# Fitting a nanobody to a loop-rich surface of dihydrofolate reductase

A surface made largely of loops poses a mixed chemical problem. Exposed backbone groups need hydrogen-bond partners, charged side chains need water or a countercharge, and the nonpolar patches between them favor burial. Here such a surface belonged to dihydrofolate reductase from Bacteroidota, and the binder was a nanobody. All structures and effects on binding were computed, reflecting how a structure prediction model judged the interface, and none was measured.

Target: MKNLSIIVAFANDQAIGFKGTMPWHLSEDLKHFKEVTFGQPVIMGRRTWESLPRRPLPGRLNIVVSATMHDVKGCVVVASPAEAVSLCPEESQPFVIGGGALYRHFLPLVNNLYITRIYEDVEADTWFPEVDFAQWNLTSHRKFLNPEGLDYAFQIFERKINEL

Starting nanobody: QVQLQESGGGLVQPGGSLRLSCAASGSIFSLYSMGWYRQAPGKQRELVAAINTDGGTDYADSVKGRFTISRDNAKNTVYLQMNSLKPEDTAVYYCTAINNREAAQYWGQGTQVTVSS

Structure prediction before any mutation:
Amino acid sequence: MKNLSIIVAFANDQAIGFKGTMPWHLSEDLKHFKEVTFGQPVIMGRRTWESLPRRPLPGRLNIVVSATMHDVKGCVVVASPAEAVSLCPEESQPFVIGGGALYRHFLPLVNNLYITRIYEDVEADTWFPEVDFAQWNLTSHRKFLNPEGLDYAFQIFERKINEL
Amino acid sequence: QVQLQESGGGLVQPGGSLRLSCAASGSIFSLYSMGWYRQAPGKQRELVAAINTDGGTDYADSVKGRFTISRDNAKNTVYLQMNSLKPEDTAVYYCTAINNREAAQYWGQGTQVTVSS
């Protein structure tokens, strides 16, 4: 899938979670997430599905990778990441939206990373996998300061194309 | 299989209003999440508004406050009320229906909306 993408927000040290929640609050990222994913398939694990403020995310194909979920209204449950990708229309830009297990599986497979950098030290027990950024081109970098004084950035990375 | 037919498009002046309708046939409408996409010349198709089976809605930021999506399950119809129209709203508008349980998505043929003085 040529347009397969990850979208993630993380704090310093690539922190993404603490005790099942995000250890920051950034409403600007919620708006950004909607703008980026609106109208595209979203692929997630069970815990991410259960954490969504609205299920399903409207106007998007909601795909949950789980071996154990059954009879779930609002999403398509599949047993494997490969099956999740196979359900996405060829012309679409599917987004892997979490959690950590799916990020680890998909990171070697995706061609685009949509990263919100939150420049804050936080307590965490869950982190985004290490990224070899030498394999990636930074194609967009937009820095901001919100009204509460929090520095953040929206970044887009595209996987480097090997020359033949 | 669901068949979708849009109507209500046309030419309108800036600041004007249009109401798009999308009639669905061939399946149980109440099981579908519905949406409106648009595609302007030379641009990618973008989702404009969506409505879940429980009536929950969401909008693209560019139309929030000006457009309202609604559904009438008794008539198997979804509507897009478009107010305060701008030239940048000019596009072909497509109705879509998603059955997440079956991983199926259906599209209408589109209706042209042109906003020009």

Residues are numbered sequentially along each chain, without an antibody numbering scheme. Each trial altered the baseline, meaning the best design up to that point.

## Trial 1. Positions 33, 50 and 57

The binder received S33->T in CDR1, with A50->T and T57->K in CDR2. The starting design had no reliable placement on the target, so the old residues had no assignable contacts. The combination was predicted to be harmful and was dropped. The variant also lacked a dependable pose, leaving no structural explanation.

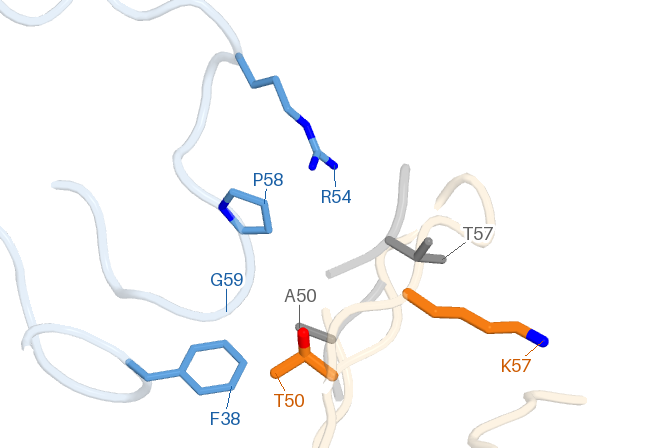
A50->T and T57->K near target F38, R54, P58 and G59, with old side chains gray, new ones orange and target residues blue. Only one of the repeated predictions is pictured each time, with dashes for its possible hydrogen bonds; the discussion ignores those that don't recur across predictions.

## Trial 2. Position 105

Q105->Y replaced a CDR3 glutamine in the still unplaced binder. This substitution was predicted to be very helpful, and it gave a new baseline. The complex now had a defined pose, with the tyrosine against target L61 and P89. A broad ring probably covered this nonpolar patch better than a flexible amide could.

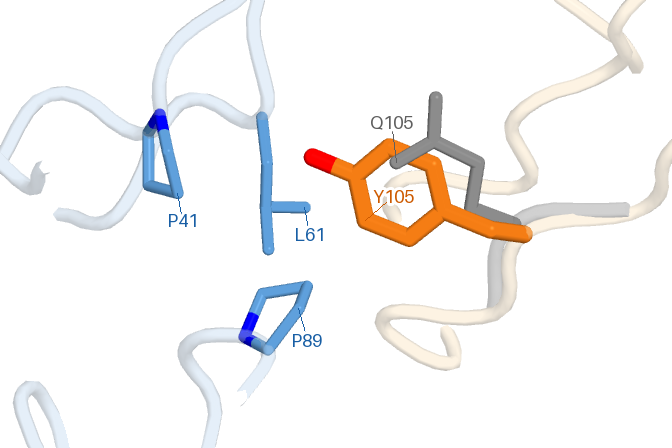
Q105->Y beside target P41, L61 and P89.

## Trial 3. Position 57

T57->E altered a CDR2 residue whose backbone was hydrogen-bonded to target R54. The glutamate was predicted to be helpful and was kept. The same backbone bond remained and no salt bridge appeared, so the contacts did not explain the gain. General attraction toward the arginine was one possibility.

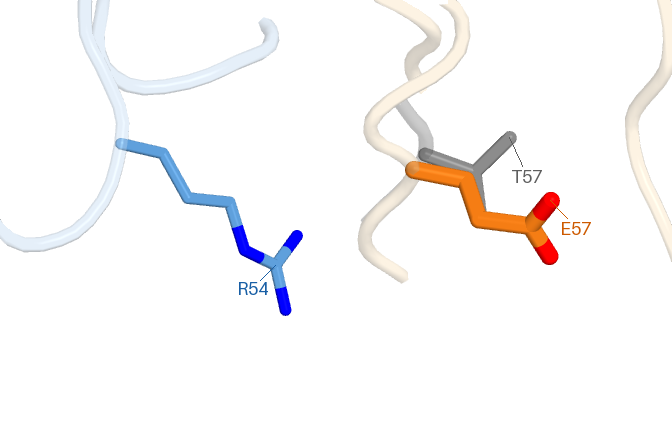
T57->E beside target R54.

## Trial 4. Position 58

Binder D58, in CDR2, lay against target K34, F38 and P58 and formed salt bridges with target K34 and R60. D58->T was predicted to be severely harmful and was rejected. The binder no longer docked convincingly. A neutral, branched threonine could not pair with those positive charges, which suggested that the carboxylate was an anchor.

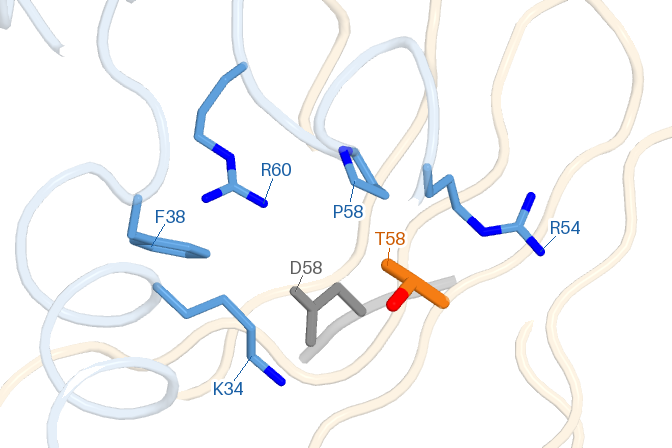
D58->T among target K34, F38, R54, P58 and R60.

## Trial 5. Positions 52, 53 and 102

N52->G and T53->I in CDR2 accompanied E102->N in CDR3. Binder N52 had hydrogen-bonded to the backbone of target P56 and rested on target P56 and P58. Binder T53 only grazed target K73, and E102 had no lasting partner.

Predicted to be very harmful, the set was discarded. No reliable pose survived. Removal of the asparagine side chain was the likeliest cause, although this trial could not separate the substitutions.

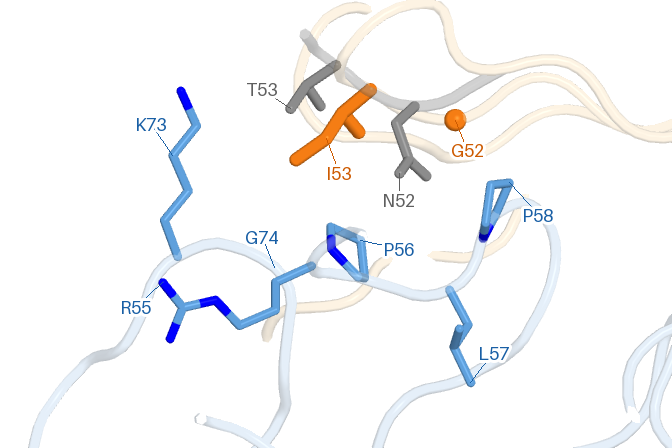
N52->G and T53->I near target R55, P56, L57, P58, K73 and G74.

## Trial 6. Position 52

N52->M alone exchanged the amide bonded to the target P56 backbone for a longer, nonpolar side chain. The prediction was again strongly harmful, and N52 stayed. The pose became uncertain, suggesting that extra hydrophobic surface could not replace the hydrogen bond or did not fit beside the prolines.

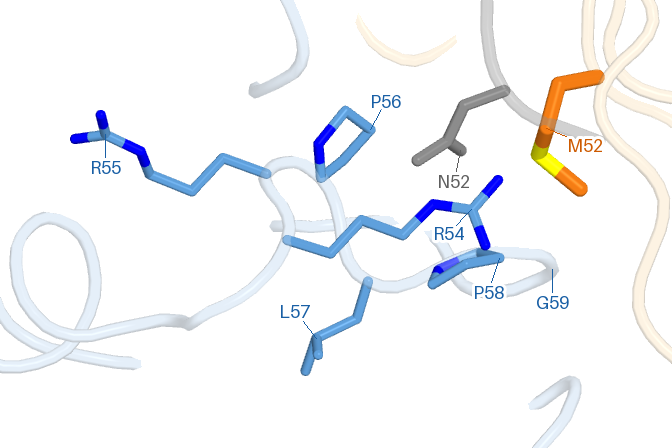
N52->M near target R54, R55, P56, L57, P58 and G59.

## Trial 7. Position 52

N52->Q kept the amide that met target P56 but extended it by one methylene. Even this conservative substitution was predicted to be highly harmful, and it was set aside. With no credible pose remaining, the inference was that reach mattered as well as chemistry: asparagine held its amide at a suitable distance from the target backbone.

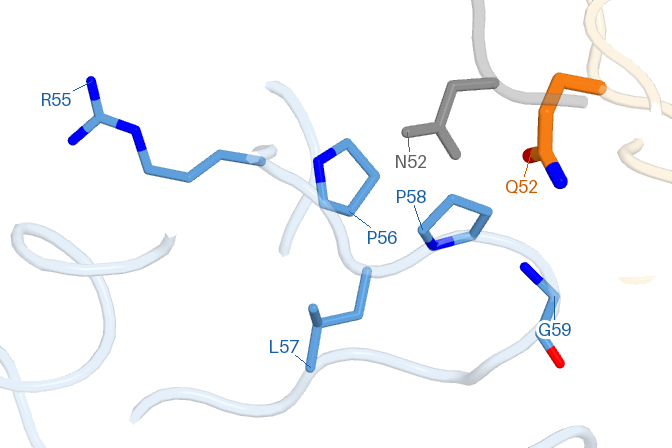
N52->Q near target R55, P56, L57, P58 and G59.

## Trial 8. Positions 100 and 105

N100->D and Y105->P both changed CDR3. Binder N100 had hydrogen-bonded to the backbone of target N62 and touched target G74 and C75, while Y105 covered target L61 and P89.

The pair was predicted to be very harmful and was not retained. The binder lost its defined placement. Aspartate lacks the amide's hydrogen-bond donor, and proline removes the aromatic ring while restricting the loop, so either could have been responsible.

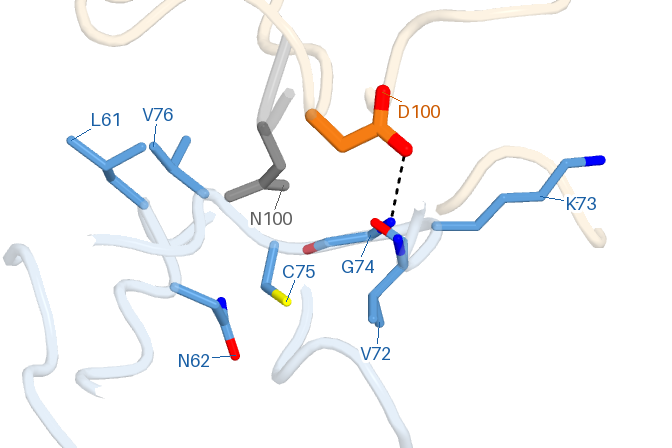
N100->D near target L61, N62, V72, K73, G74, C75 and V76.

## Trial 9. Positions 56, 100 and 105

G56->Y in CDR2 was combined with N100->Q and Y105->I in CDR3. The glycine had only brushed target R54 and P58. Binder N100 met target N62, G74 and C75, and Y105 met target L61 and P89. Together the substitutions were predicted to be very helpful, and all entered the baseline.

Binder Y56 now lay against target R54 and P58. Binder Q100 touched target P56 and G74, hydrogen-bonded to the backbone of target R60 and N62, and made a backbone-to-backbone bond with target V76. Binder I105 kept the tyrosine's partners, and binder A103 gained contact with target V76. Salt bridges from binder D58 to target R60 and from binder D61 to target K34 disappeared. Better packing and backbone bonding plausibly outweighed those losses, but no single substitution could be credited.

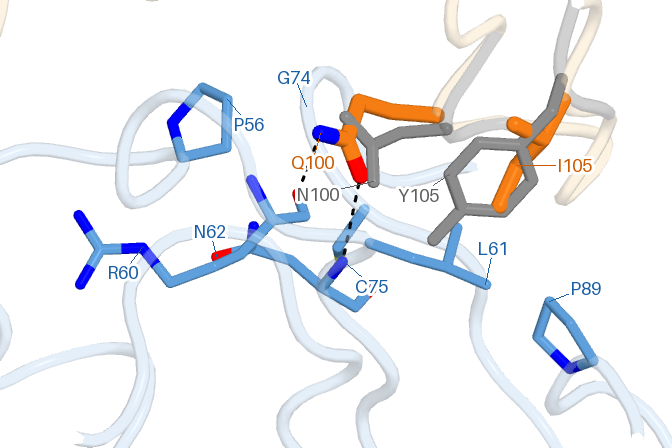
N100->Q and Y105->I with target P56, R60, L61, N62, G74, C75 and P89.

## Trial 10. Positions 54, 56 and 59

CDR2 received D54->N, Y56->V and Y59->H. Binder D54 had formed a salt bridge with target R54, Y56 had covered target R54 and P58, and the backbone of Y59 had bonded to target K34. This combination was predicted to be harmful, so the baseline stood.

Binder N54 made no persistent contact, V56 reached only target R54, and H59 preserved the backbone bond. Binder D61 regained its bridge to target K34, but this apparently did not offset the lost charge pair and reduced packing.

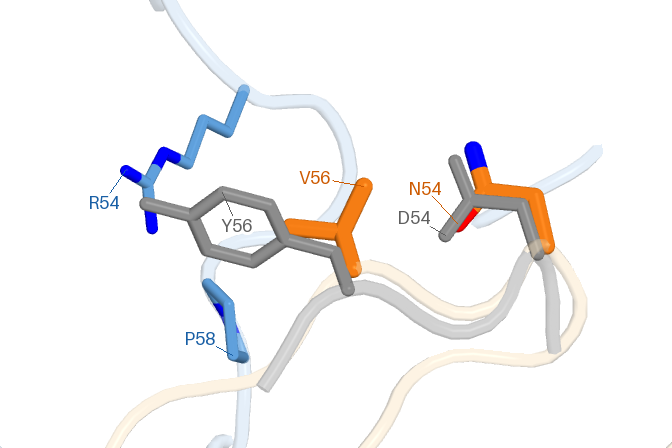
Y56->V and D54->N beside target R54 and P58.

## Trial 11. Position 56

Y56->D put a carboxylate in place of the binder ring resting on target R54 and P58. The prediction was harmful, and the tyrosine was retained.

Binder D56 did form a salt bridge with target R54, as did binder D58. Binder E57 recovered its backbone bond to that arginine, and binder D61 paired with target K34. Packing from position 56 was lost, however. Exposed charge pairs compete with water, and here they seemed worth less than a ring spanning arginine and proline.

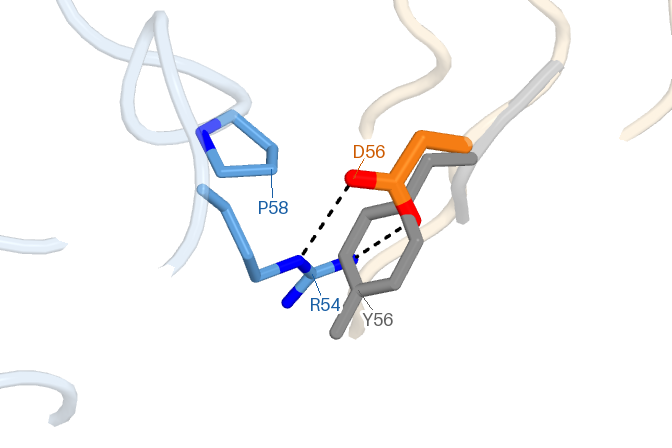
Y56->D beside target R54 and P58.

## Trial 12. Position 103

A103->V enlarged a CDR3 residue nestled against target L61, V76 and L87. Although the addition was small, it was predicted to be very harmful and was rejected.

Valine touched the same residues, but binder Q100 gained contact with target L61 while losing its packing on target P56 and its backbone bond with target V76. The extra bulk probably displaced the loop from a niche that alanine already filled.

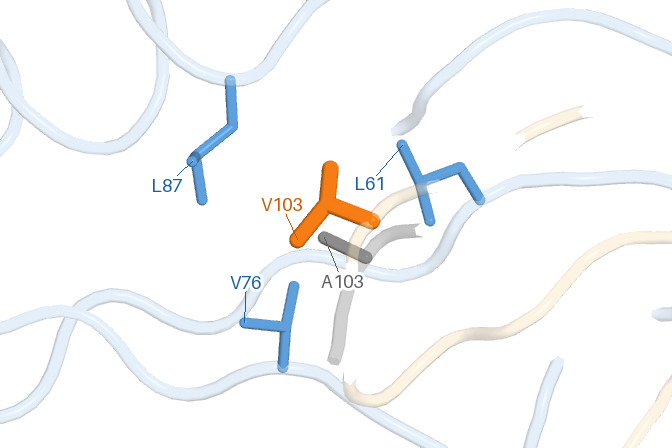
A103->V against target L61, V76 and L87.

## Trial 13. Position 101

R101->W replaced the CDR3 arginine that formed a salt bridge with target D71. Tryptophan was predicted to be harmful and was not adopted. It lay against target D71 and K73, but packing on these charged residues was apparently a poor exchange for a complementary charge.

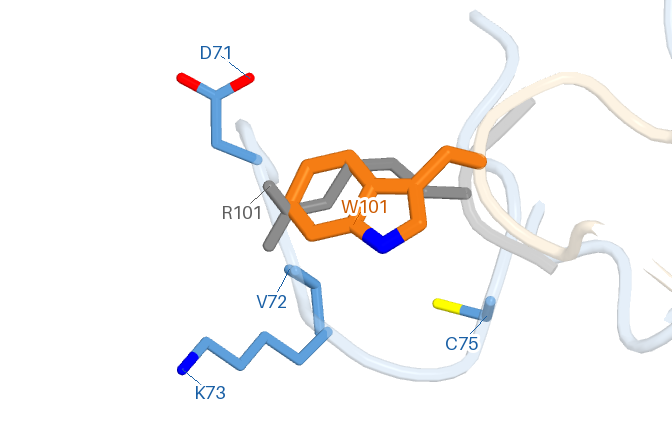
R101->W near target D71, V72, K73 and C75.

## Trial 14. Positions 50 and 56

A50->L and Y56->R changed CDR2, where the alanine touched target F38 and P58 and the tyrosine touched target R54 and P58. A strongly harmful effect was predicted, and neither was kept. The variant had no trustworthy pose. Leucine may have crowded a tight contact, or the new arginine may have repelled target R54.

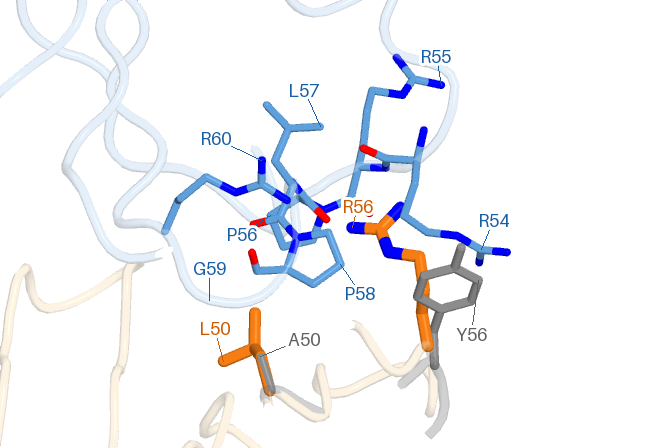
Y56->R and A50->L laid onto the earlier design's pose, with target R54, R55, P56, L57, P58, G59 and R60.

## Trial 15. Positions 50, 52 and 100

The binder received A50->F, N52->V and Q100->I. Its A50 had touched target F38 and P58, while N52 bonded to the backbone of target P56, and Q100 to that of target R60, N62 and V76.

The set was predicted to be severely harmful and was dropped. Docking again became unreliable. Removing both amides probably left target backbone groups without partners, and phenylalanine may have added crowding, but their shares were unresolved.

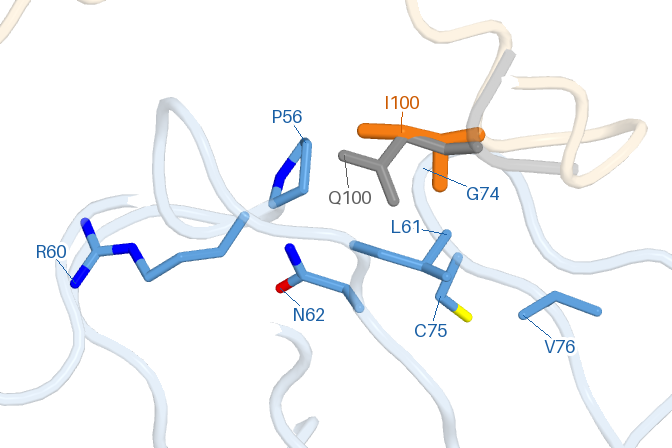
Q100->I laid onto the earlier design's pose, with target P56, R60, L61, N62, G74, C75 and V76.

## Trial 16. Positions 100 and 101

Q100->L and R101->K altered the CDR3 glutamine bonded to the target backbone and the arginine paired with target D71. These substitutions were predicted to be very harmful, leaving the baseline unchanged.

Binder L100 kept only its contact with target G74, and K101 found no stable partner despite its positive charge. Binder A50 also lost target F38, and binder A103 lost target L61. The lost polar contacts may therefore have helped to seat the wider interface.

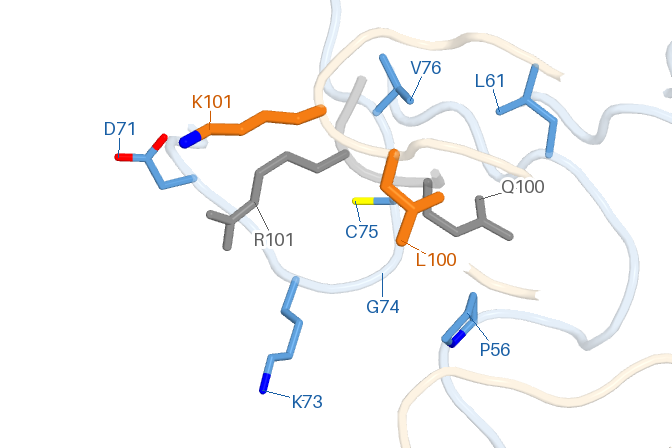
Q100->L and R101->K near target P56, L61, D71, K73, G74, C75 and V76.

## Trial 17. Positions 104 and 105

A104->R and I105->Y changed adjacent CDR3 residues. The alanine had no consistent target contact, and the isoleucine rested on target L61 and P89. The pair was predicted to be helpful, and both were kept.

Binder R104 likewise found no lasting partner, while Y105 met the same residues as isoleucine. The ring may have covered them more fully, but the contacts did not settle which substitution helped.

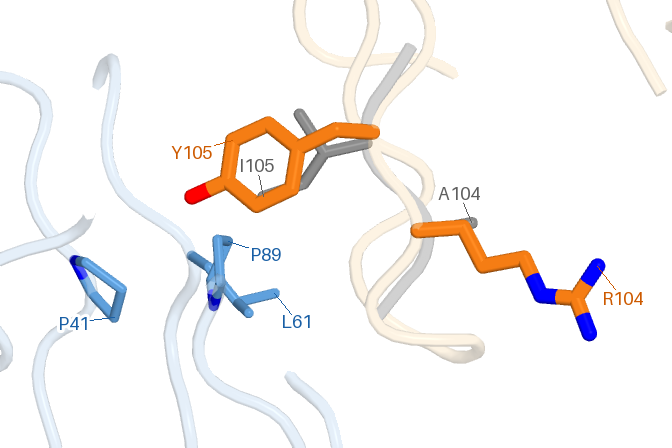
I105->Y and A104->R near target P41, L61 and P89.

## The resulting design

The design from trial 17 was the best overall. It carried G56->Y, T57->E, N100->Q, A104->R and Q105->Y, and its confidently modelled interface was predicted to be far better than that of the start.

Final nanobody: QVQLQESGGGLVQPGGSLRLSCAASGSIFSLYSMGWYRQAPGKQRELVAAINTDGYEDYADSVKGRFTISRDNAKNTVYLQMNSLKPEDTAVYYCTAINQREARYYWGQGTQVTVSS

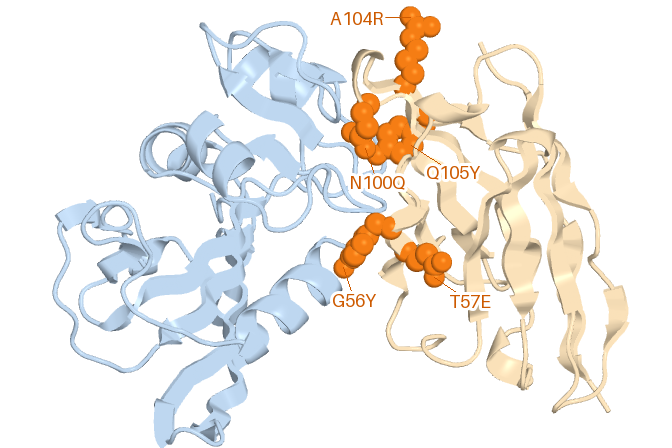
The final complex, with the target pale blue, the binder pale orange and side chains that differ from the start as orange spheres.

## What this target wants from a binder

In CDR2, the predictions favored a short amide at binder position 52 for the backbone of target P56, a carboxylate at 58 near target K34, and tyrosine at 56 across target R54 and P58. Glutamate was preferred to threonine at binder position 57. Keeping binder A50 small and D54 acidic was supported only by combined substitutions. Framework residues also contributed contacts, with binder Y37, L47 and A60 meeting the target around F38 and G39.

In CDR3, the predictions favored arginine at 101 opposite target D71, alanine at 103 against target L61, V76 and L87, and a large hydrophobic residue, best supported as tyrosine, at 105 over target L61 and P89. Glutamine at binder position 100 linked to the target backbone, although it was never tested alone.

The predictions argued against lengthening or removing the binder's backbone-reading N52, making position 100 nonpolar, neutralizing D58 or R101, enlarging A103, and trading the Y56 ring for a salt bridge.